User: What is the target?

Expert: It is a bacterial DUF192 domain-containing protein, possibly just one domain of it. The binder is a nanobody.

User: Here are the starting sequences, each numbered sequentially, without an antibody numbering scheme.

Target: MIQQPLKSVKIYLESNPAFRITAGLCQTFSTRLLGFVFKNTLDADYGLFFPGTTSSIVNSAIHMFFVNFNLAVFWLDENYSVVDKVLAQRWHPFYAPSKPARHILELHESRLADISIGDRLIISNEK

Nanobody: QVQLQESGGGLVQAGGSLRLSCAASGTGFIVLFMGWYRQAPGKEREFVATISRGGKTAYADSVKGRFTISRDNAKNTVYLQMNSLKPEDTAVYYCAVLVVYDDVPGGYYPYWGQGTQVTVSS

A model of the two together, with the target as the first chain:
């Protein structure tokens, strides 16, 4: 299978406009499965965004197999508000939100404190 | 529905060996990733080893050189060969798998086993 470069979006925090992240869109089965699998590093201003079509606990579970660094994981509802977050340890295989979620954002672990439950994210489709 | 069955645990003296197995039973799926995790009393569950479908492996530092993970894709079974066992290896050992179902193309599904006890006496 030929992998194509991920399309990017810009992500802002409504409560702190200075917060700015570029995120790759994981919209296909393969990009959603792989995410950061086998990656060696992650920049603090880059992440992955996993848009969804339904709100679910089970379908919003993530895996950490062969992910070589910790991740700040944020689960979002249909309005891009954070419903749950976790520091996903690189050696724990699965995490799921405590509430149904629509979208998932995976960031550098240092970003865990930058976004709180209840915060609203703004997703900008930059072309 | 995938079901996991661990086996091979038991009581062993320090310096001994055990071989754990975890079989994923059911039909209509592929197991992508398999791994072993362990939980000692009063501690959080911790990573031991993982293996990809293609045979790529990773190990926790505390078990490198002593434990070997392998898998048989035809049997959907993962193994953990544990050599040179120490009392600190005493724990319940869990397998974990990530599965893709033939008839649900777009999703992957995590499963935990029920665990098998390993006790290493000094």
């Amino acid at each position: 299978m030929i992998q194509q470069p991920l399309k990017s979006v810009k992500i802002y925090l409504e409560s702190n406009p200075a917060f700015r992240i570029t995120a790759g869109l994981c919209q296909t089965f393969s990009t959603r499965l792989l995410g950061f699998v086998f990656k060696n590093t992650l920049d603090a201003d880059y992440g992955l965004f996993f848009p969804g079509t339904t709100s679910s606990i089970v379908n919003s579970a993530i895996h950490m197999f062969f992910v070589n660094f910790n991740l700040a994981v944020f689960w979002l509802d249909e309005n891009y508000s954070v419903v749950d977050k976790v520091l996903a340890q690189r050696w724990h295989p699965f995490y799921a939100p405590s509430k149904p979620a629509r979208h998932i954002l995976e960031l550098h672990e240092s970003r865990l404190a930058d976004i709180s439950i209840g915060d609203r994210l703004i997703i900008s489709n930059e072309k | 529905q995938v079901q996991l069955q661990e086996s091979g645990g038991g009581l062993v003296q320090a310096g001994g060996s055990l071989r754990l197995s975890c079989a994923a039973s059911g039909t209509g799926f592929i197991v992508l990733f398999m791994g072993w995790y362990r939980q000692a009393p009063g501690k959080e569950r911790e990573f031991v080893a993982t293996i990809s479908r293609g045979g790529k492996t990773a190990y926790a530092d505390s078990v490198k050189g002593r434990f070997t993970i392998s898998r048989d894709n035809a049997k959907n079974t993962v193994y953990l060969q544990m050599n040179s066992l120490k009392p600190e290896d005493t724990a319940v050992y869990y397998c974990a798998v990530l599965v893709v179902y033939d008839d649900v193309p777009g999703g992957y599904y995590p499963y935990w086993g029920q665990g098998t006890q390993v006790t290493v006496s000094s």

Where does the nanobody sit?

Expert: It covers a largely hydrophobic site, including the target's helical F29 and L33 and its loop residues F38, H63, F65, F66, W91, P93 and F94. All structures and binding changes here come from a computational model, not from measurement.

User: Binder F33, in CDR1, rests against target H63, F65 and F66. Would F33W hurt the nanobody's grip?

Expert: Yes, predicted binding is much weaker, and the model cannot place the mutant reliably. Phenylalanine probably fits closely among those three rings, leaving too little room for tryptophan.

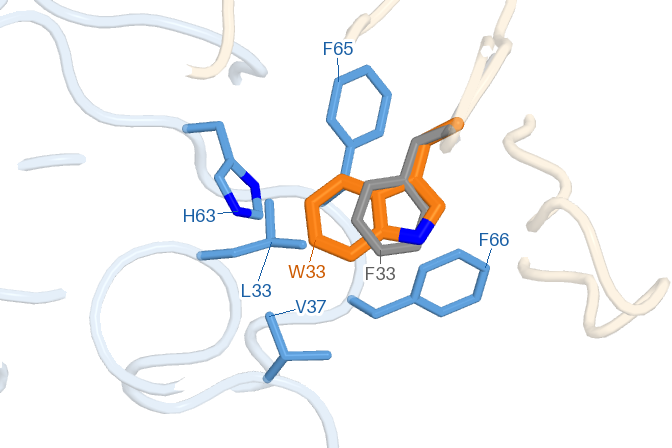
F33W laid onto the lead's pose near target H63, F65 and F66, with the old side chain gray, the new one orange and target residues blue. Throughout, dashed lines are the polar contacts of just the one model drawn; only those that persist from model to model count as bonds in the text.

User: Binder G107, in CDR3, grazes target F29. If G107A were built, would it beat the current lead?

Expert: Probably not; they are predicted to be about even. Alanine also just brushes F29, so a methyl group seems to add little. Glycine stays.

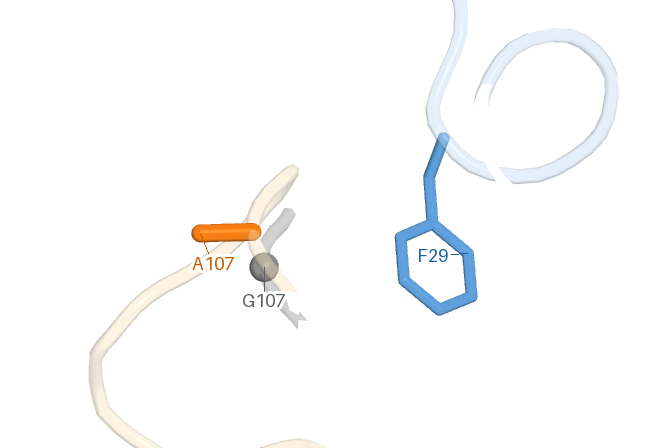
G107A beside target F29.

User: Binder A96, at the base of CDR3, touches target P93 and F94. Is A96M tolerated without loss of affinity?

Expert: No, much of the predicted affinity is lost, and no dependable pose emerges. Alanine already reaches the target, so the longer methionine probably holds the surfaces apart.

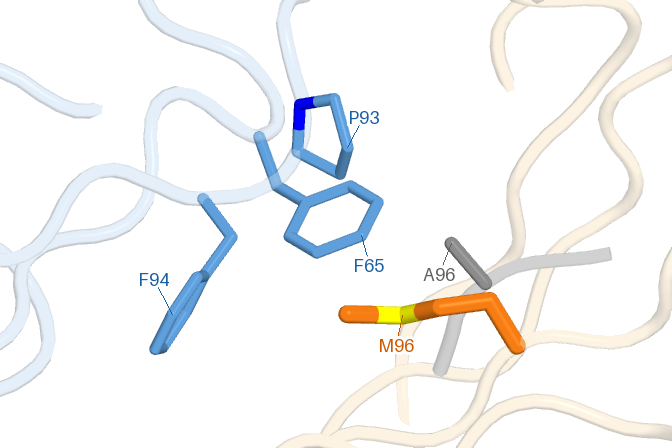
A96M with target F65, P93 and F94.

User: Binder G35 skims target F65, S52 in CDR2 meets target F66, and Y108 in CDR3 lies against target L33 and H63. Tell me plainly whether G35L, S52G and Y108K together help or harm.

Expert: They harm predicted binding badly, leaving the docking uncertain. Leucine may crowd position 35, glycine removes a small contact, and lysine replaces a packing ring with a charge. This mutant cannot separate those effects.

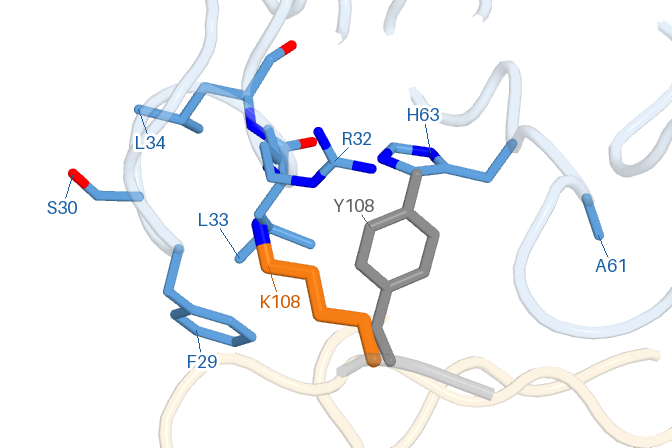
Y108K laid onto the lead's pose, near target F29, L33 and H63.

User: Take that CDR1 glycine alone, with its faint contact to target F65. Would G35I weaken the grip?

Expert: Yes, sharply, in the prediction, and no convincing complex forms. A faint contact need not mean spare room: a branched side chain may clash with the target or disturb the nanobody itself. That could also apply to the earlier leucine.

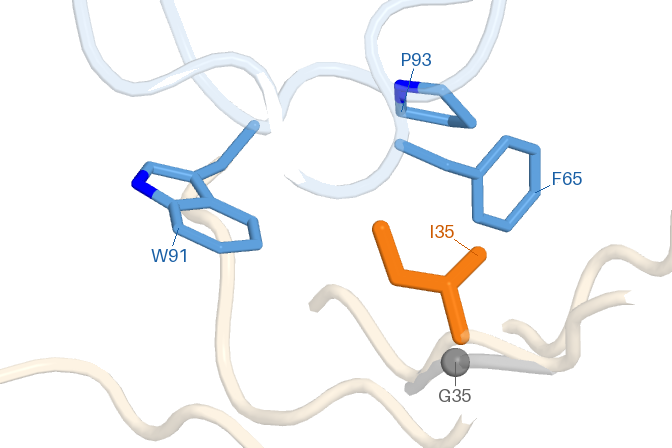
G35I with target F65, W91 and P93.

User: Binder L32 touches target L33, S52 touches target F66, and G106 barely reaches target F29. Would a mutant with L32I, S52P and G106R outdo the current lead?

Expert: Probably not; it is predicted to fall far short, with no settled pose. Proline may strain CDR2, arginine may restrict CDR3, and isoleucine's different branching may alter the fit, but none can be singled out.

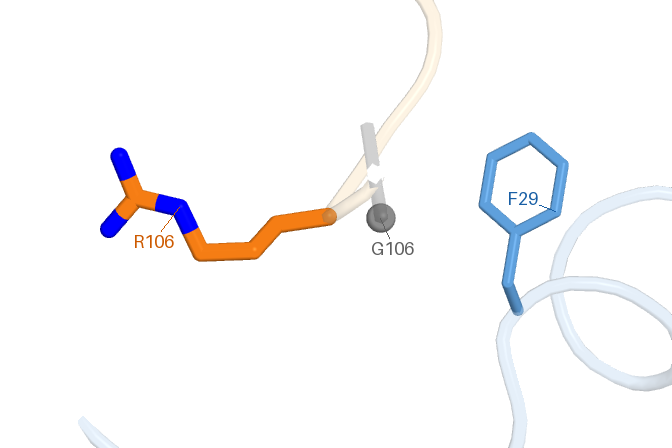
G106R beside target F29.

User: Are F33G, G35P and G107S tolerated together? The binder's phenylalanine contacts target H63, F65 and F66, while its glycines graze target F65 and F29, respectively.

Expert: No, computed affinity drops steeply and the placement becomes unreliable. Removing a central aromatic ring and putting proline into a strand are both plausible causes, though neither is tested alone.

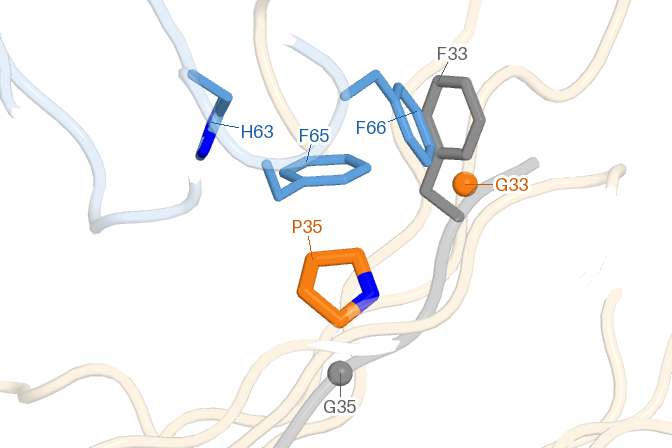
F33G and G35P with target H63, F65 and F66.

User: Binder S52 sits against target F66. Does S52L by itself help or harm?

Expert: It harms predicted binding, clearly though less drastically. Leucine still contacts F66, so the contacts do not explain the loss. Serine's small size or its hydroxyl may suit this part of CDR2 better.

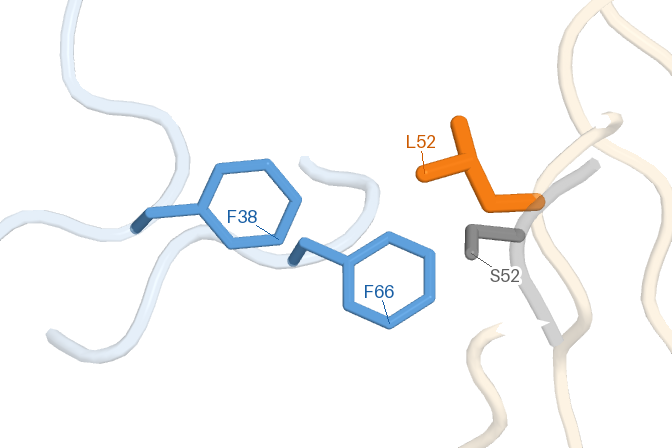
S52L with target F38 and F66.

User: Binder L98, in CDR3, nestles against target H63 and F65. Would L98V loosen the hold?

Expert: Yes, the model expects weaker binding and finds no trustworthy pose. Valine is hydrophobic too, but is shorter and branches nearer the backbone, so it probably fills this space poorly.

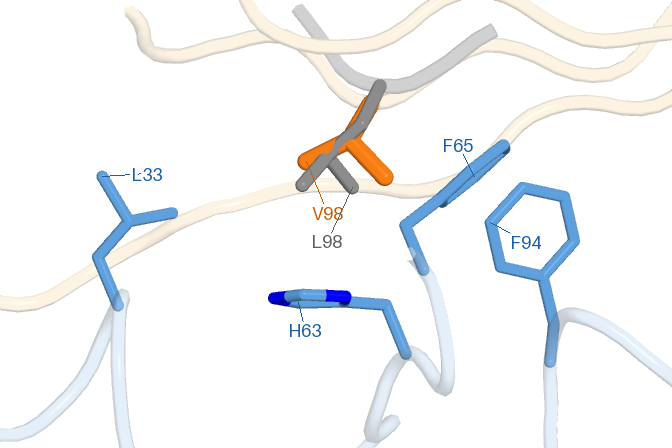
L98V with target L33, H63, F65 and F94.

User: Binder G107 has only its slight contact with target F29. Assuming G107Y were built, would it beat the current lead?

Expert: Most likely, yes: predicted binding improves. Tyrosine lies against target N59, apparently reaching surface that glycine and alanine are too small to use. This mutant becomes the current lead.

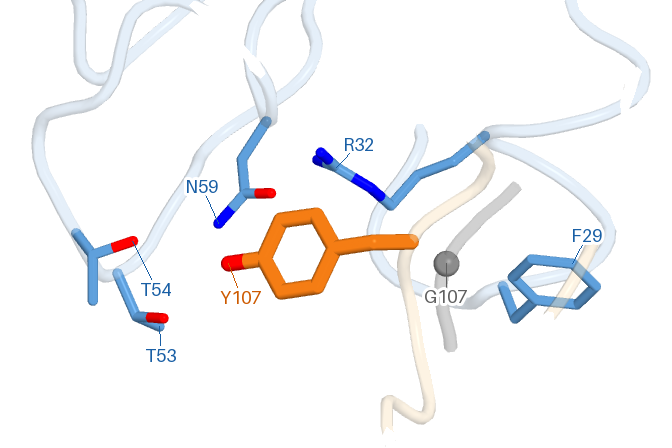
G107Y with target F29, R32 and N59.

User: In that lead's CDR2, T57 grazes target F66 and A58 rests on it, while P110 in CDR3 meets target F94. Are T57W, A58L and P110A tolerated together?

Expert: Yes, and predicted affinity even improves. Binder L58 touches both F66 and W91 on the target, W57 still only grazes F66, and A110 keeps the F94 contact. Framework Y37 gains a hydrogen bond to the target's W91 backbone, while binder T50 loses target F65 and binder A96 loses target F94. Leucine bridging two aromatic rings is a plausible reason, but no mutant isolates it. All three edits carry forward into the current lead.

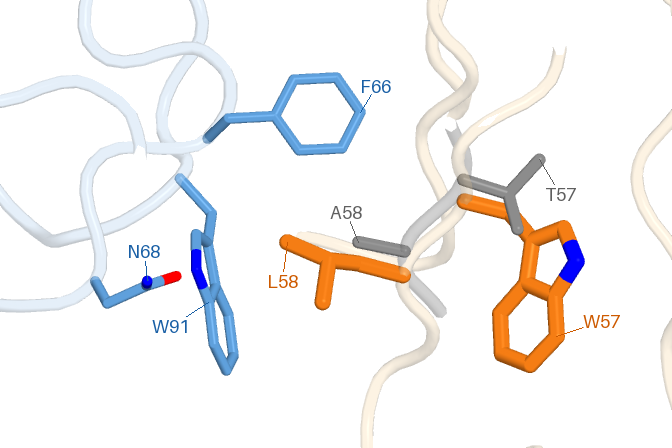
A58L and T57W with target F66, N68 and W91.

User: Binder Y107 now touches target N59, Y109 contacts target V58 and hydrogen-bonds to N59, and A110 touches target F94. Plainly, do Y107D, Y109F and A110P help or harm?

Expert: Together they harm predicted binding greatly. Binder D107 forms a salt bridge with target R32, P110 keeps F94, and A96 regains F94, but F109 has no steady contact. Losing both tyrosines' interactions around N59 may outweigh the new charge pair, although each edit's share is unknown.

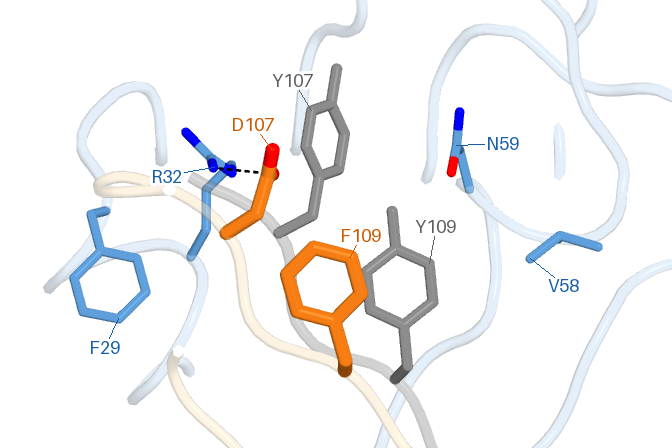
Y107D and Y109F with target F29, R32, V58 and N59.

User: Binder K56, in CDR2, lies along target F38 and F66. Would K56W hurt the grip?

Expert: Yes, modelled binding is far weaker, with no credible docking. Lysine's slender, flexible chain can presumably lie against those rings while keeping its charge in water, whereas rigid tryptophan may not fit.

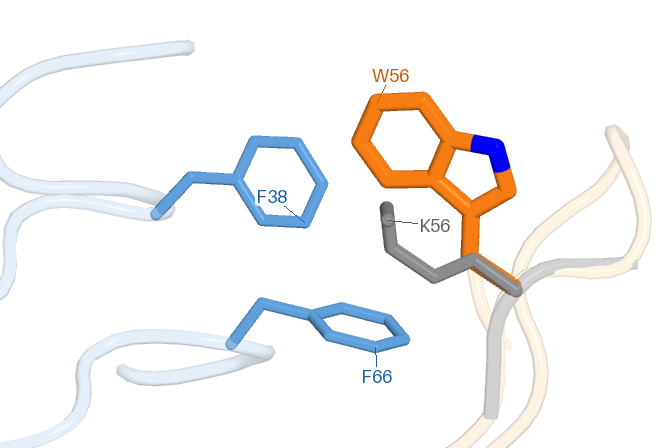
K56W laid onto the lead's pose, with target F38 and F66.

User: Binder T50 contacts target F66, L98 contacts target H63 and F65, and A110 contacts target F94. Would T50K, L98Y and A110L together beat the current lead?

Expert: Probably not; the prediction falls far short and leaves the pose unresolved. All three enlarge residues already touching the target, and lysine adds a charge beside an aromatic ring. Crowding is plausible, but the culprit is unclear.

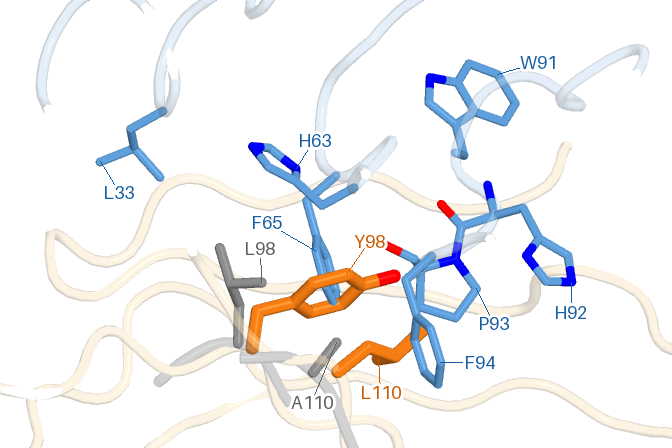
L98Y and A110L laid onto the lead's pose, near target H63, F65 and F94.

User: Binder F33 meets target H63, F65 and F66; K56 meets target F38 and F66; and Y108 now meets target F29, L33, I62 and H63. Is the combination F33L, K56G and Y108L tolerated?

Expert: No, expected affinity falls heavily, and the model cannot settle on a complex. Each edit shrinks a side chain that touches several target residues, so the cumulative loss of packing may be responsible.

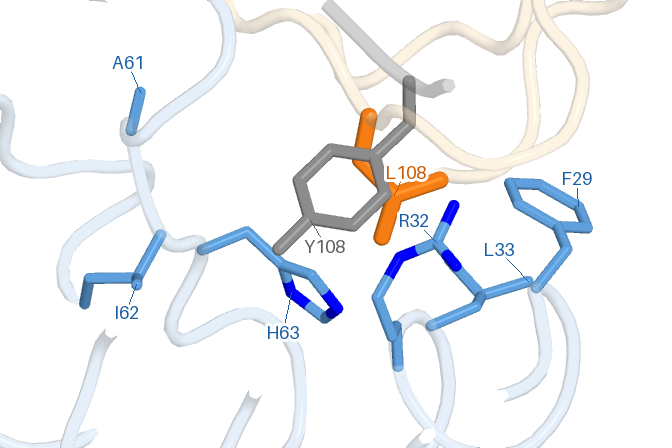
Y108L laid onto the lead's pose, near target F29, L33, I62 and H63.

User: Binder Y109 rests on target V58 and hydrogen-bonds to N59. Tell me whether Y109E helps or harms.

Expert: It harms predicted binding severely. Glutamate makes no lasting target contact. Binder Y108 gains a hydrogen bond to the target's A61 backbone, but the binder's G106 backbone loses its bond to target R32. Since phenylalanine also loses contact here, in a combined mutant, tyrosine's ring and hydroxyl may both be needed.

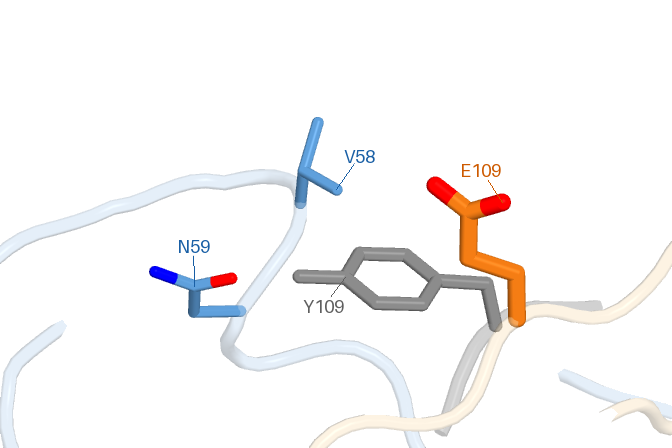
Y109E with target V58 and N59.

User: Which design is best overall?

Expert: It is the one carrying T57W, A58L, G107Y and P110A. It is predicted to bind far better than the starting nanobody, with moderate confidence in the modelled interface.

Final nanobody: QVQLQESGGGLVQAGGSLRLSCAASGTGFIVLFMGWYRQAPGKEREFVATISRGGKWLYADSVKGRFTISRDNAKNTVYLQMNSLKPEDTAVYYCAVLVVYDDVPGYYYAYWGQGTQVTVSS

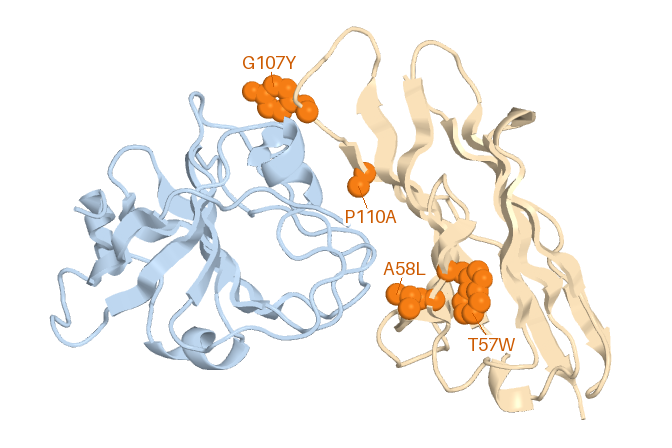
The whole final complex, with the target pale blue, the binder pale orange and side chains that differ from the start as orange spheres.

User: What does this target want from a binder?

Expert: The predictions favor closely fitted hydrophobic side chains over the target's H63, F65 and F66: phenylalanine at binder position 33 and leucine at 98, with a small serine at 52 and a slender lysine at 56. Leucine at 58 spans target F66 and W91, though its benefit is seen only alongside other edits. Binder framework residues Y37, F47 and W112, with A96 and A110, cover the target's W91, P93 and F94.

They also favor tyrosines in CDR3: binder Y107 against target N59, Y108 across target F29, L33, I62 and H63, and Y109 at target V58 and N59. Position 107 is the only place where added bulk alone improves predicted binding.

They disfavor enlarging binder positions 33, 35, 52, 56 or 96, shortening L98, and trading the CDR3 tyrosines for charged residues. A more hydrophobic side chain is expected to help only where there is room for it.